The starting design was a 93-residue minibinder for the tubulin-specific chaperone D C-terminal domain-containing protein of Daphnia pulex, of which the target sequence may cover just one domain. All structures and binding outcomes described here came from computation, with nothing measured.

Target: MKVMRLDTYRKAVITGLVSSIGSLTESLVKSSSAPFMSYLRQLVAENKLDELNLVTRDILNVFQENLNSVRLMPYIFNFLGHLLSSGCLDSVFKSMSRSLLTLIRTEMTNGGKPLKLLISPVDLYCHLLRGDQVTFAKSIIHLLNLLVNRFPRVRKITTTKLYETLLTLTDISPSLANHQDHGHSQRH

Starting design: MSDEEVQKAISKLAQSILDKIDKKEDADEDGDFEIDDDFEEPLIIISKSPGFKKILLKVFESLEKNKDKSRENFIEILLDALKEFKEELKKED

A model of the two together, with the target as the first chain:
Amino acid sequence: MKVMRLDTYRKAVITGLVSSIGSLTESLVKSSSAPFMSYLRQLVAENKLDELNLVTRDILNVFQENLNSVRLMPYIFNFLGHLLSSGCLDSVFKSMSRSLLTLIRTEMTNGGKPLKLLISPVDLYCHLLRGDQVTFAKSIIHLLNLLVNRFPRVRKITTTKLYETLLTLTDISPSLANHQDHGHSQRH
Amino acid sequence: MSDEEVQKAISKLAQSILDKIDKKEDADEDGDFEIDDDFEEPLIIISKSPGFKKILLKVFESLEKNKDKSRENFIEILLDALKEFKEELKKED
């Protein structure tokens, strides 16, 4: 019985984690997500790519099921941002990046977003700059649109985050990833 | 991708930006300037050039140093950077 309901239990756990990440304290976010992060790190260590893909698809399904939720979307964006920053999803990033981008675009084109929600996807768009050429170009377009947004706060936050991302990324795209690092960053 | 193809894509992207500025003025809207999917193909072509990351970093360095965070200032910096990138490609042929 547990095996037959594993998919359903994974989604319920992910939904609960999203709700817990919506708590007000950073320490509660870390403690609530720690067992899940350990599970993901174990999948990576054991090279269980098929299971990692299934978990990733469950996360994207939770995203899909909660489109237009003003309450949950900021938390879903934050949760995915933590996962991507952790590196646990790096081995499956290429298989998920286009689906993730499509979901973010769908959520953000629905209109009527308050200022807080306009800036929520910035981190994710920045992570998506590591995708293929199409994912990169579409993500840049969305970031550029935030840079011309009518609200000065949106423009400032987007400018700062994108600049920091570009300074730290070594492999943005195949044409940008032609970085011959024989002493580049250590020379001056 | 040839440097000539990238140069054409730069010119196309710059012209698309200018056209959208003109249309917004004609529509008498002070709303959002939107860079849409029409920019996707030129941007993909440009991003294949090894010089693109350098130009992108220059744009955002200029934005971070500049206290004027207006949309108009950003567009000006972007268009200037595209012009510079096109000129750099001509020198490397």

The binder lay across a largely helical surface. Its helix 2 rested on the target's Q133 to I140, with a salt bridge from binder E40 to target K138. Helix 3 placed the binder's L56, L57 and F60 on a hydrophobic patch formed by the target's L147, L162, Y163, L166 and L167. Helix 4 brought binder R71, F74 and I75 against target V148, and a loop before helix 2 reached the target's R105, L144, N145 and V148.

## Candidate 1: positions 34, 47 and 71

Three mutations came together: E to K at position 34, S to A at position 47 and R to E at position 71. The predicted verdict was detrimental, and they were dropped.

The binder's E34 had only grazed target N145, while its S47 had hydrogen-bonded to target Q133 and touched F136. Binder R71 had rested on the target's V148 and R155, so glutamate might have relieved a repulsion between the two arginines. Alanine, however, gave up a hydrogen-bonding hydroxyl. With no reliable pose for the variant, the blame could not be divided.

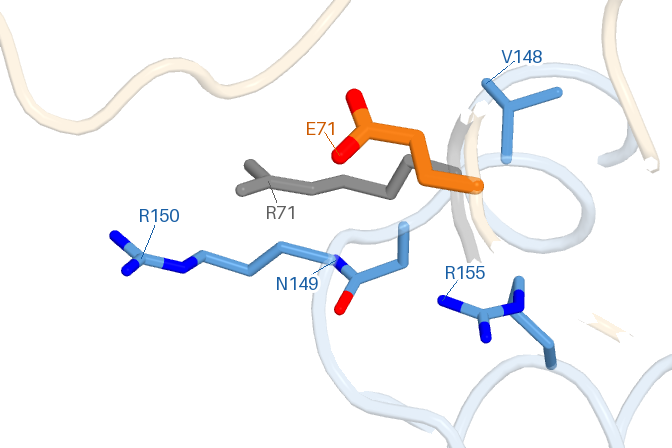
R to E at position 71 near target V148, R150 and R155, with the old side chain gray, the new one orange and target residues blue. Dashes in these pictures mark polar contacts in a single prediction; some don't hold up in repeat predictions, and the text doesn't count them.

## Candidate 2: position 63

The predicted affinity with L to M at position 63 roughly equalled that of the best design so far, which stayed in place.

In helix 3, leucine had touched target T159, whereas the longer, flexible methionine reached target L147. Binder F74 also traded the target's L144 and V148 for R155. This looked like an exchange of comparable contacts.

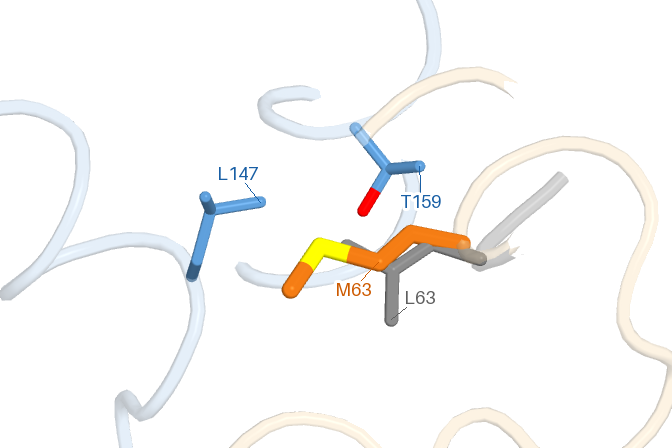
L to M at position 63 beside target L147 and T159.

## Candidate 3: position 74

With F to D at position 74, interaction with the target was predicted to be disfavoured, and phenylalanine was kept.

The ring, in helix 4, had covered the target's L144, L147 and V148. No dependable pose emerged for aspartate. A short, charged side chain would probably leave that greasy patch poorly covered and pay a price for shedding its water.

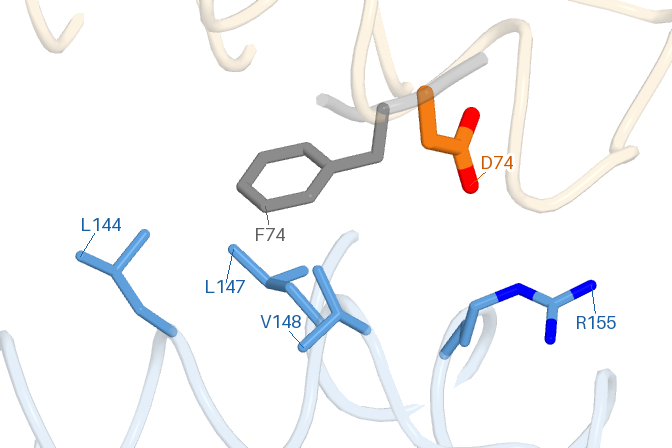
F to D at position 74 with target L144, L147, V148 and R155.

## Candidate 4: positions 39, 50 and 64

This candidate combined F to M at position 39, P to D at position 50 and E to D at position 64. Modelling suggested looser binding than for the best design so far, so it was set aside.

Binder F39 had just brushed target I141, and binder P50 had no lasting contact. The binder's E64 had hydrogen-bonded to target T160 and leaned on Y163. Aspartate has less reach and suits helices less well, but the variant's placement was uncertain and no mutation was isolated.

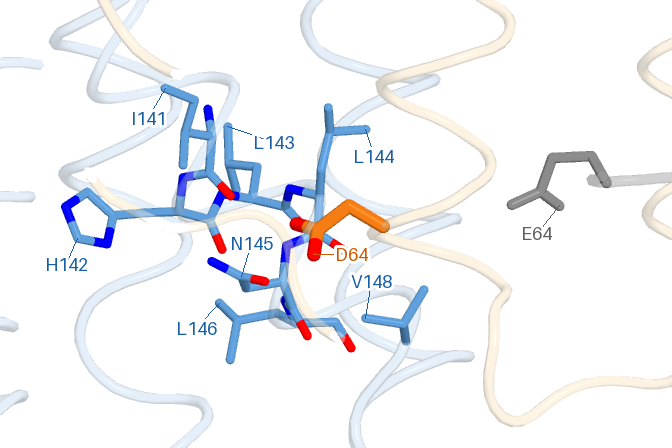
E to D at position 64, with the variant laid onto the earlier design's pose and target residues I141 to L146 and V148 drawn.

## Candidate 5: positions 60, 63 and 74

The mutations were F to K at position 60, L to A at position 63 and F to W at position 74. Their joint effect was to reduce predicted binding sharply, and none was retained.

Binder F60 had sat among the target's L147, L162, Y163 and L166, an unwelcoming place for a charge. Alanine shortened the side chain that had met target T159, and tryptophan added bulk beside target L144, L147 and V148. Any of these could have contributed, and the model settled on no clear arrangement.

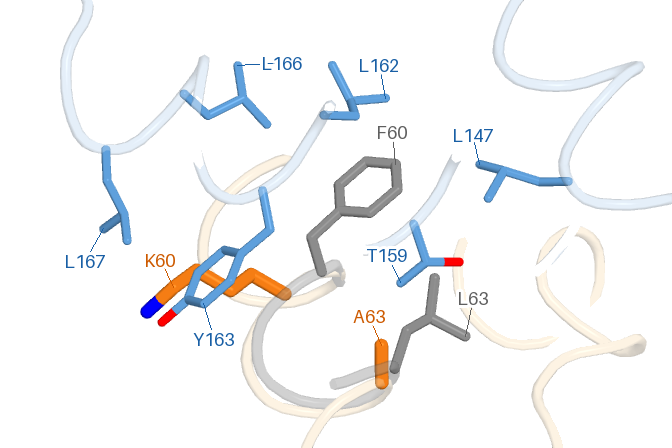
F to K at position 60 and L to A at position 63, laid onto the earlier design's pose near target L147, T159, Y163 and L166.

## Candidate 6: position 47

S to F at position 47 was judged detrimental in the prediction and went no further.

The small serine in helix 2 had hydrogen-bonded to target Q133 while touching F136. Phenylalanine lacks the hydroxyl and may have been too large for the gap, though there was no trustworthy pose to confirm this.

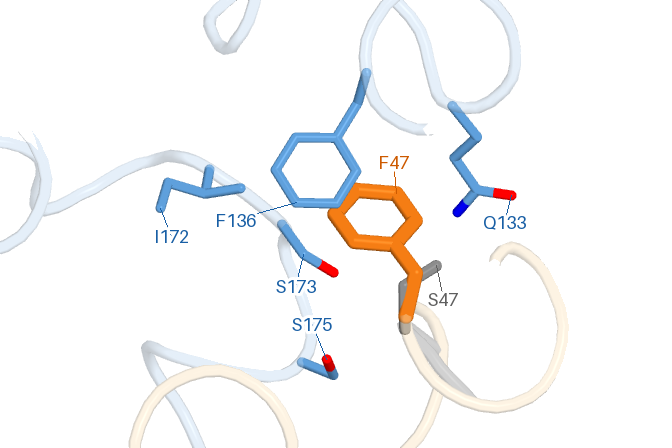
S to F at position 47 near target Q133, F136 and I172.

## Candidate 7: positions 40, 49 and 50

Here the mutations were E to D at position 40, S to Y at position 49 and P to T at position 50. The computed affinity trailed that of the best design so far, and they were discarded.

Binder E40 had formed the salt bridge with target K138, which a shorter aspartate might struggle to reach. Binder S49 and P50 had no consistent contacts, but changing them could have reshaped the loop between helices 2 and 3. The variant could not be placed reliably, leaving both explanations open.

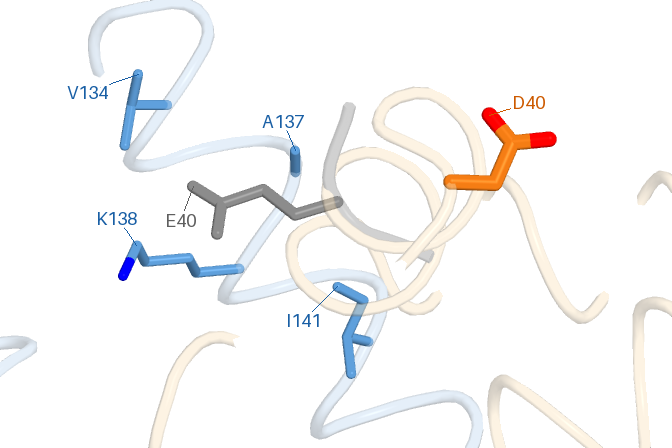
E to D at position 40, laid onto the earlier design's pose beside target A137, K138 and I141.

## Candidate 8: position 33

Under F to Y at position 33, the interaction was expected to be disfavoured, so the starting design remained the best so far.

This loop phenylalanine had lain against target V148. Tyrosine adds only a hydroxyl, which may have lacked a partner there. With the new pose unresolved, the contacts offered no firm explanation.

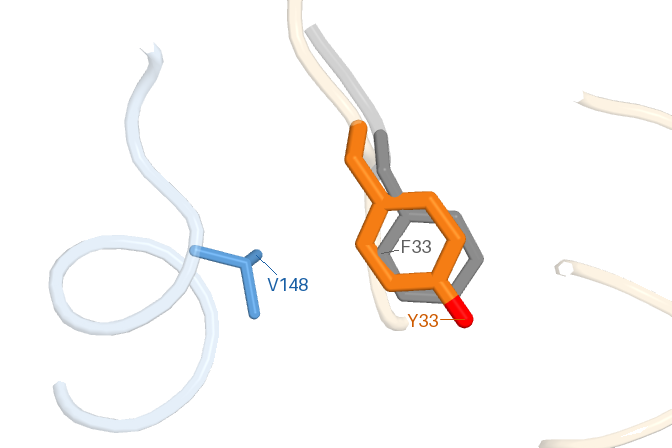
F to Y at position 33 next to target V148.

## Candidate 9: position 67

The modelled complex suggested that K to L at position 67 tightened binding, and this became the best design so far.

Lysine, in the loop after helix 3, had made no stable contact. Leucine settled against the target's K156 and T159. Both offer nonpolar surface despite their polar groups, so the gain plausibly came from covering it, and perhaps from removing a positive charge near target K156. Elsewhere, binder F74 left the target's L144, L147 and V148 for R155, binder L78 picked up target L144, and binder D30 gained a backbone hydrogen bond to target R150.

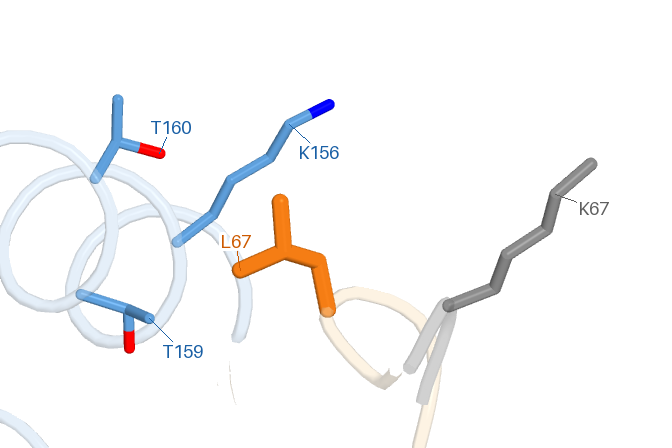
K to L at position 67 near target K156, T159 and T160, with the old binder laid onto the new pose.

## Candidate 10: position 44

The effect of I to E at position 44 was a steep fall in predicted binding, and isoleucine stayed.

From helix 2, it had nestled against the target's Q133, V134 and A137. The glutamate variant found no convincing pose, probably because a carboxylate was a poor substitute on this mostly nonpolar spot.

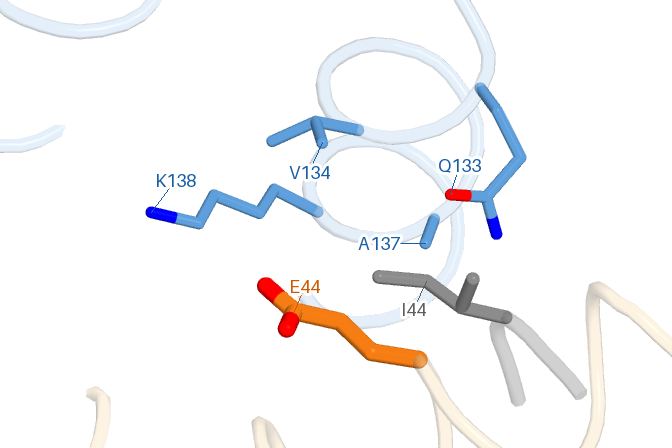
I to E at position 44 with target Q133, V134, A137 and K138.

## Candidate 11: position 67

L to Q at position 67 was computed to be strongly detrimental, and leucine was retained.

The contacts with target K156 and T159 gave way to an uncertain pose. Glutamine is uncharged, like leucine, so removing the original lysine's charge was apparently not enough. Nonpolar packing better explained all three residues tried here.

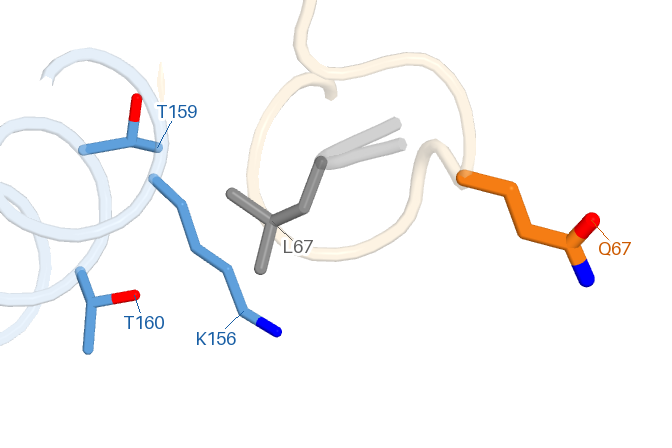
L to Q at position 67, laid onto the earlier design's pose near target K156, T159 and T160.

## Candidate 12: position 71

The predicted affinity with R to K at position 71 fell far behind that of the best design so far, and the mutation was rejected.

Arginine, in helix 4, had lain against the target's V148, R150 and R155. Lysine preserved the charge but yielded no well-defined complex. Arginine's flat guanidinium group can stack on other arginines and donate hydrogen bonds in several directions, so its shape may have mattered more than its charge.

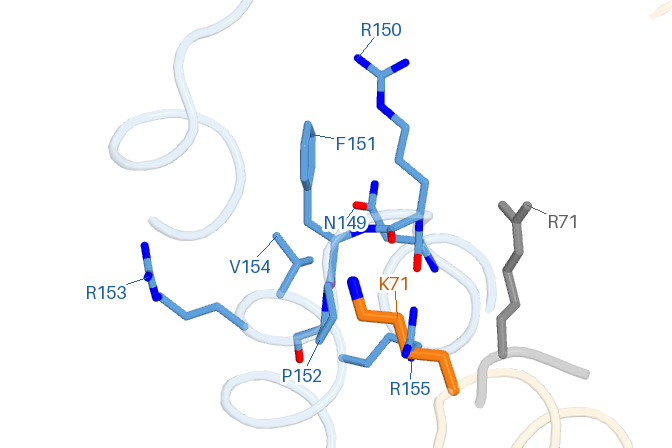
R to K at position 71, laid onto the earlier design's pose with target residues N149 to R155 drawn.

## Candidate 13: positions 16, 60 and 64

This candidate carried S to V at position 16, F to L at position 60 and E to L at position 64. Interaction was predicted to be strongly favoured, and all three entered the new best design so far.

Position 16, in helix 1, made no regular target contact before or after. Binder L60 kept the ring's contacts with target L147, L162, Y163 and L166 and added T159. Binder E64 had by now been touching only target Y163, and leucine there met T159 as well. Target Y163 also gained packing from binder L57 and a hydrogen bond from binder E61, although binder R71 lost target R150 and binder L78 lost target L144. A more continuous hydrophobic face on helix 3 was a reasonable explanation, but no single mutation could be credited.

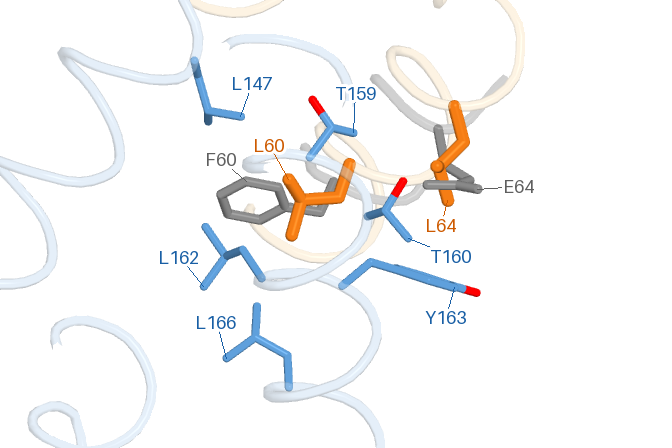
F to L at position 60 and E to L at position 64 among target L147, T159, L162, Y163 and L166.

## Candidate 14: position 47

In the model, S to T at position 47 tightened binding, making this the best design so far.

Serine had by this stage touched only target F136. Threonine restored the hydrogen bond to target Q133 and met F136, A137 and I140. The pose shifted: binder L43 and I44 gave up some contacts while binder K48, F52 and K53 gained others. A hydroxyl with one extra methyl group seemed to fit where phenylalanine had not.

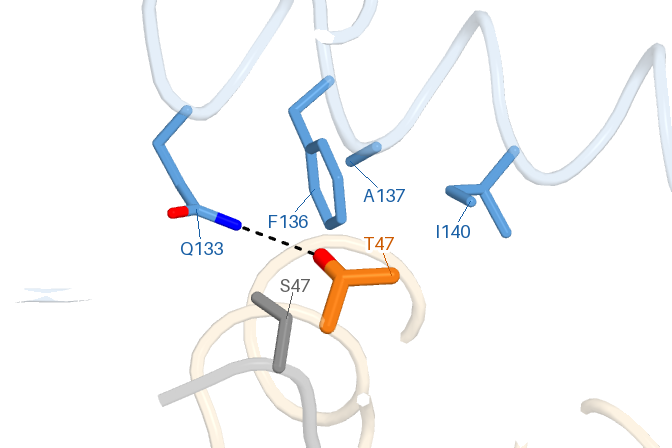
S to T at position 47 against target Q133, F136, A137 and I140.

## Candidate 15: position 78

What L to K at position 78 did was greatly reduce predicted binding, so it was not carried forward.

Leucine, in helix 4, was again touching target L144. Lysine kept that contact and added a hydrogen bond to the same residue's backbone, so the contacts alone did not explain the loss. Partly burying a charge may have cost more than the bond returned.

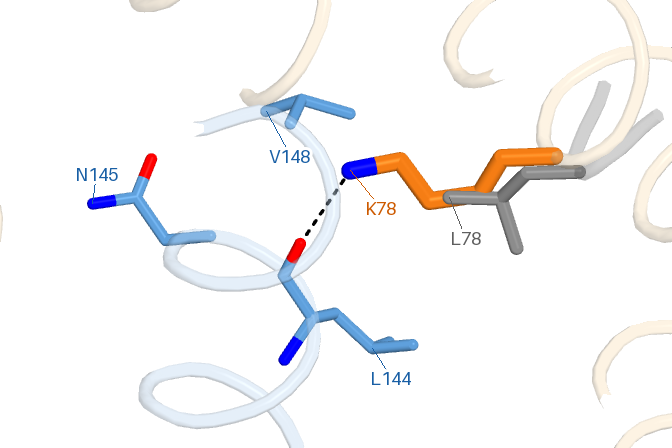
L to K at position 78 beside target L144, N145 and V148.

## Candidate 16: position 74

F to I at position 74 proved essentially inconsequential in the prediction, and phenylalanine remained.

The ring had rested on target R155, while isoleucine touched target V148. Small additions elsewhere, including a salt bridge from binder D68 to target K156, brought no net gain. Together with the aspartate result, this suggested a need for hydrophobic character, though not necessarily a ring.

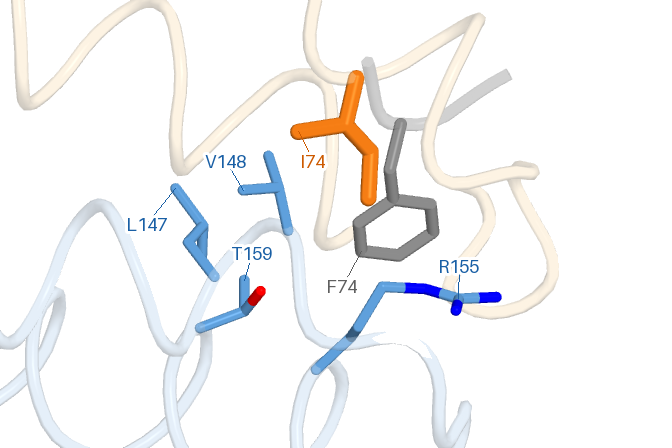
F to I at position 74 near target L147, V148, R155 and T159.

## Candidate 17: positions 20, 27 and 78

The mutations were K to F at position 20, A to G at position 27 and L to Y at position 78. The computed affinity was below that of the best design so far, and they were left out.

Binder K20 had skimmed target N145, while F20 and both residues at position 27 stayed clear of the target. Binder Y78 kept target L144, hydrogen-bonded to its backbone and reached L147 and V148. Binder I35 gained contacts too, but binder T47 lost target A137 and binder K69 lost its backbone hydrogen bond to target R155. The broader contact did not pay off, and the cause could not be isolated.

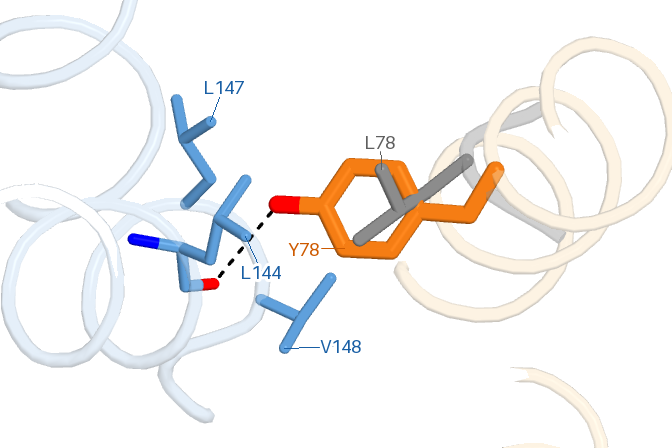
L to Y at position 78 with target L144, L147 and V148.

## The resulting design

The overall best was candidate 14, with a confidently modelled interface and far better predicted binding than the start. It carried V16, T47, L60, L64 and L67.

Final design: MSDEEVQKAISKLAQVILDKIDKKEDADEDGDFEIDDDFEEPLIIITKSPGFKKILLKVLESLLKNLDKSRENFIEILLDALKEFKEELKKED

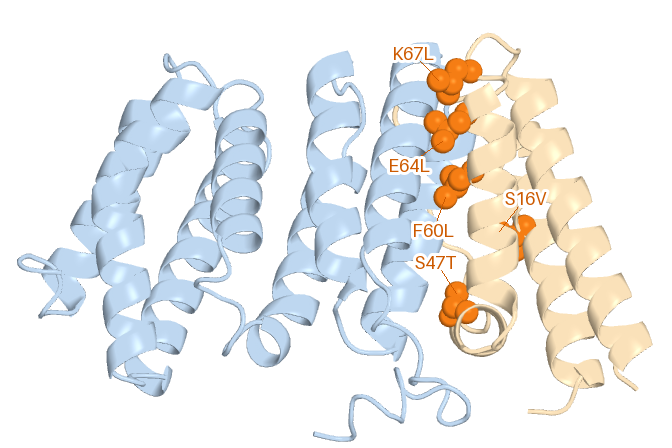
The whole final complex, with the target pale blue, the binder pale orange and side chains that differ from the start as orange spheres.

## What this target wants

The predictions favoured a run of leucines at binder positions 56, 57, 60, 63, 64 and 67, covering the target's L147, K156, T159, L162, Y163, L166 and L167. Leucine at 67 was supported on its own, while those at 60 and 64 were supported only as part of a group. Methionine was tolerated at 63.

On helix 2, they favoured threonine at 47, hydrogen-bonding to target Q133 and packing on F136, A137 and I140, with isoleucine kept at 44. On helix 4, they favoured arginine at 71, which ended up hydrogen-bonded to the backbone of target V148, phenylalanine or isoleucine at 74, and leucine at 78 against target L144.

The predictions argued against glutamate at 44, aspartate at 74 and lysine at 78, all charges on largely nonpolar surface, and against polar residues at 67 or a bulky ring at 47. Even the conservative swaps to tyrosine at 33 and lysine at 71 were disfavoured, and extra contacts alone were no guarantee of better predicted binding.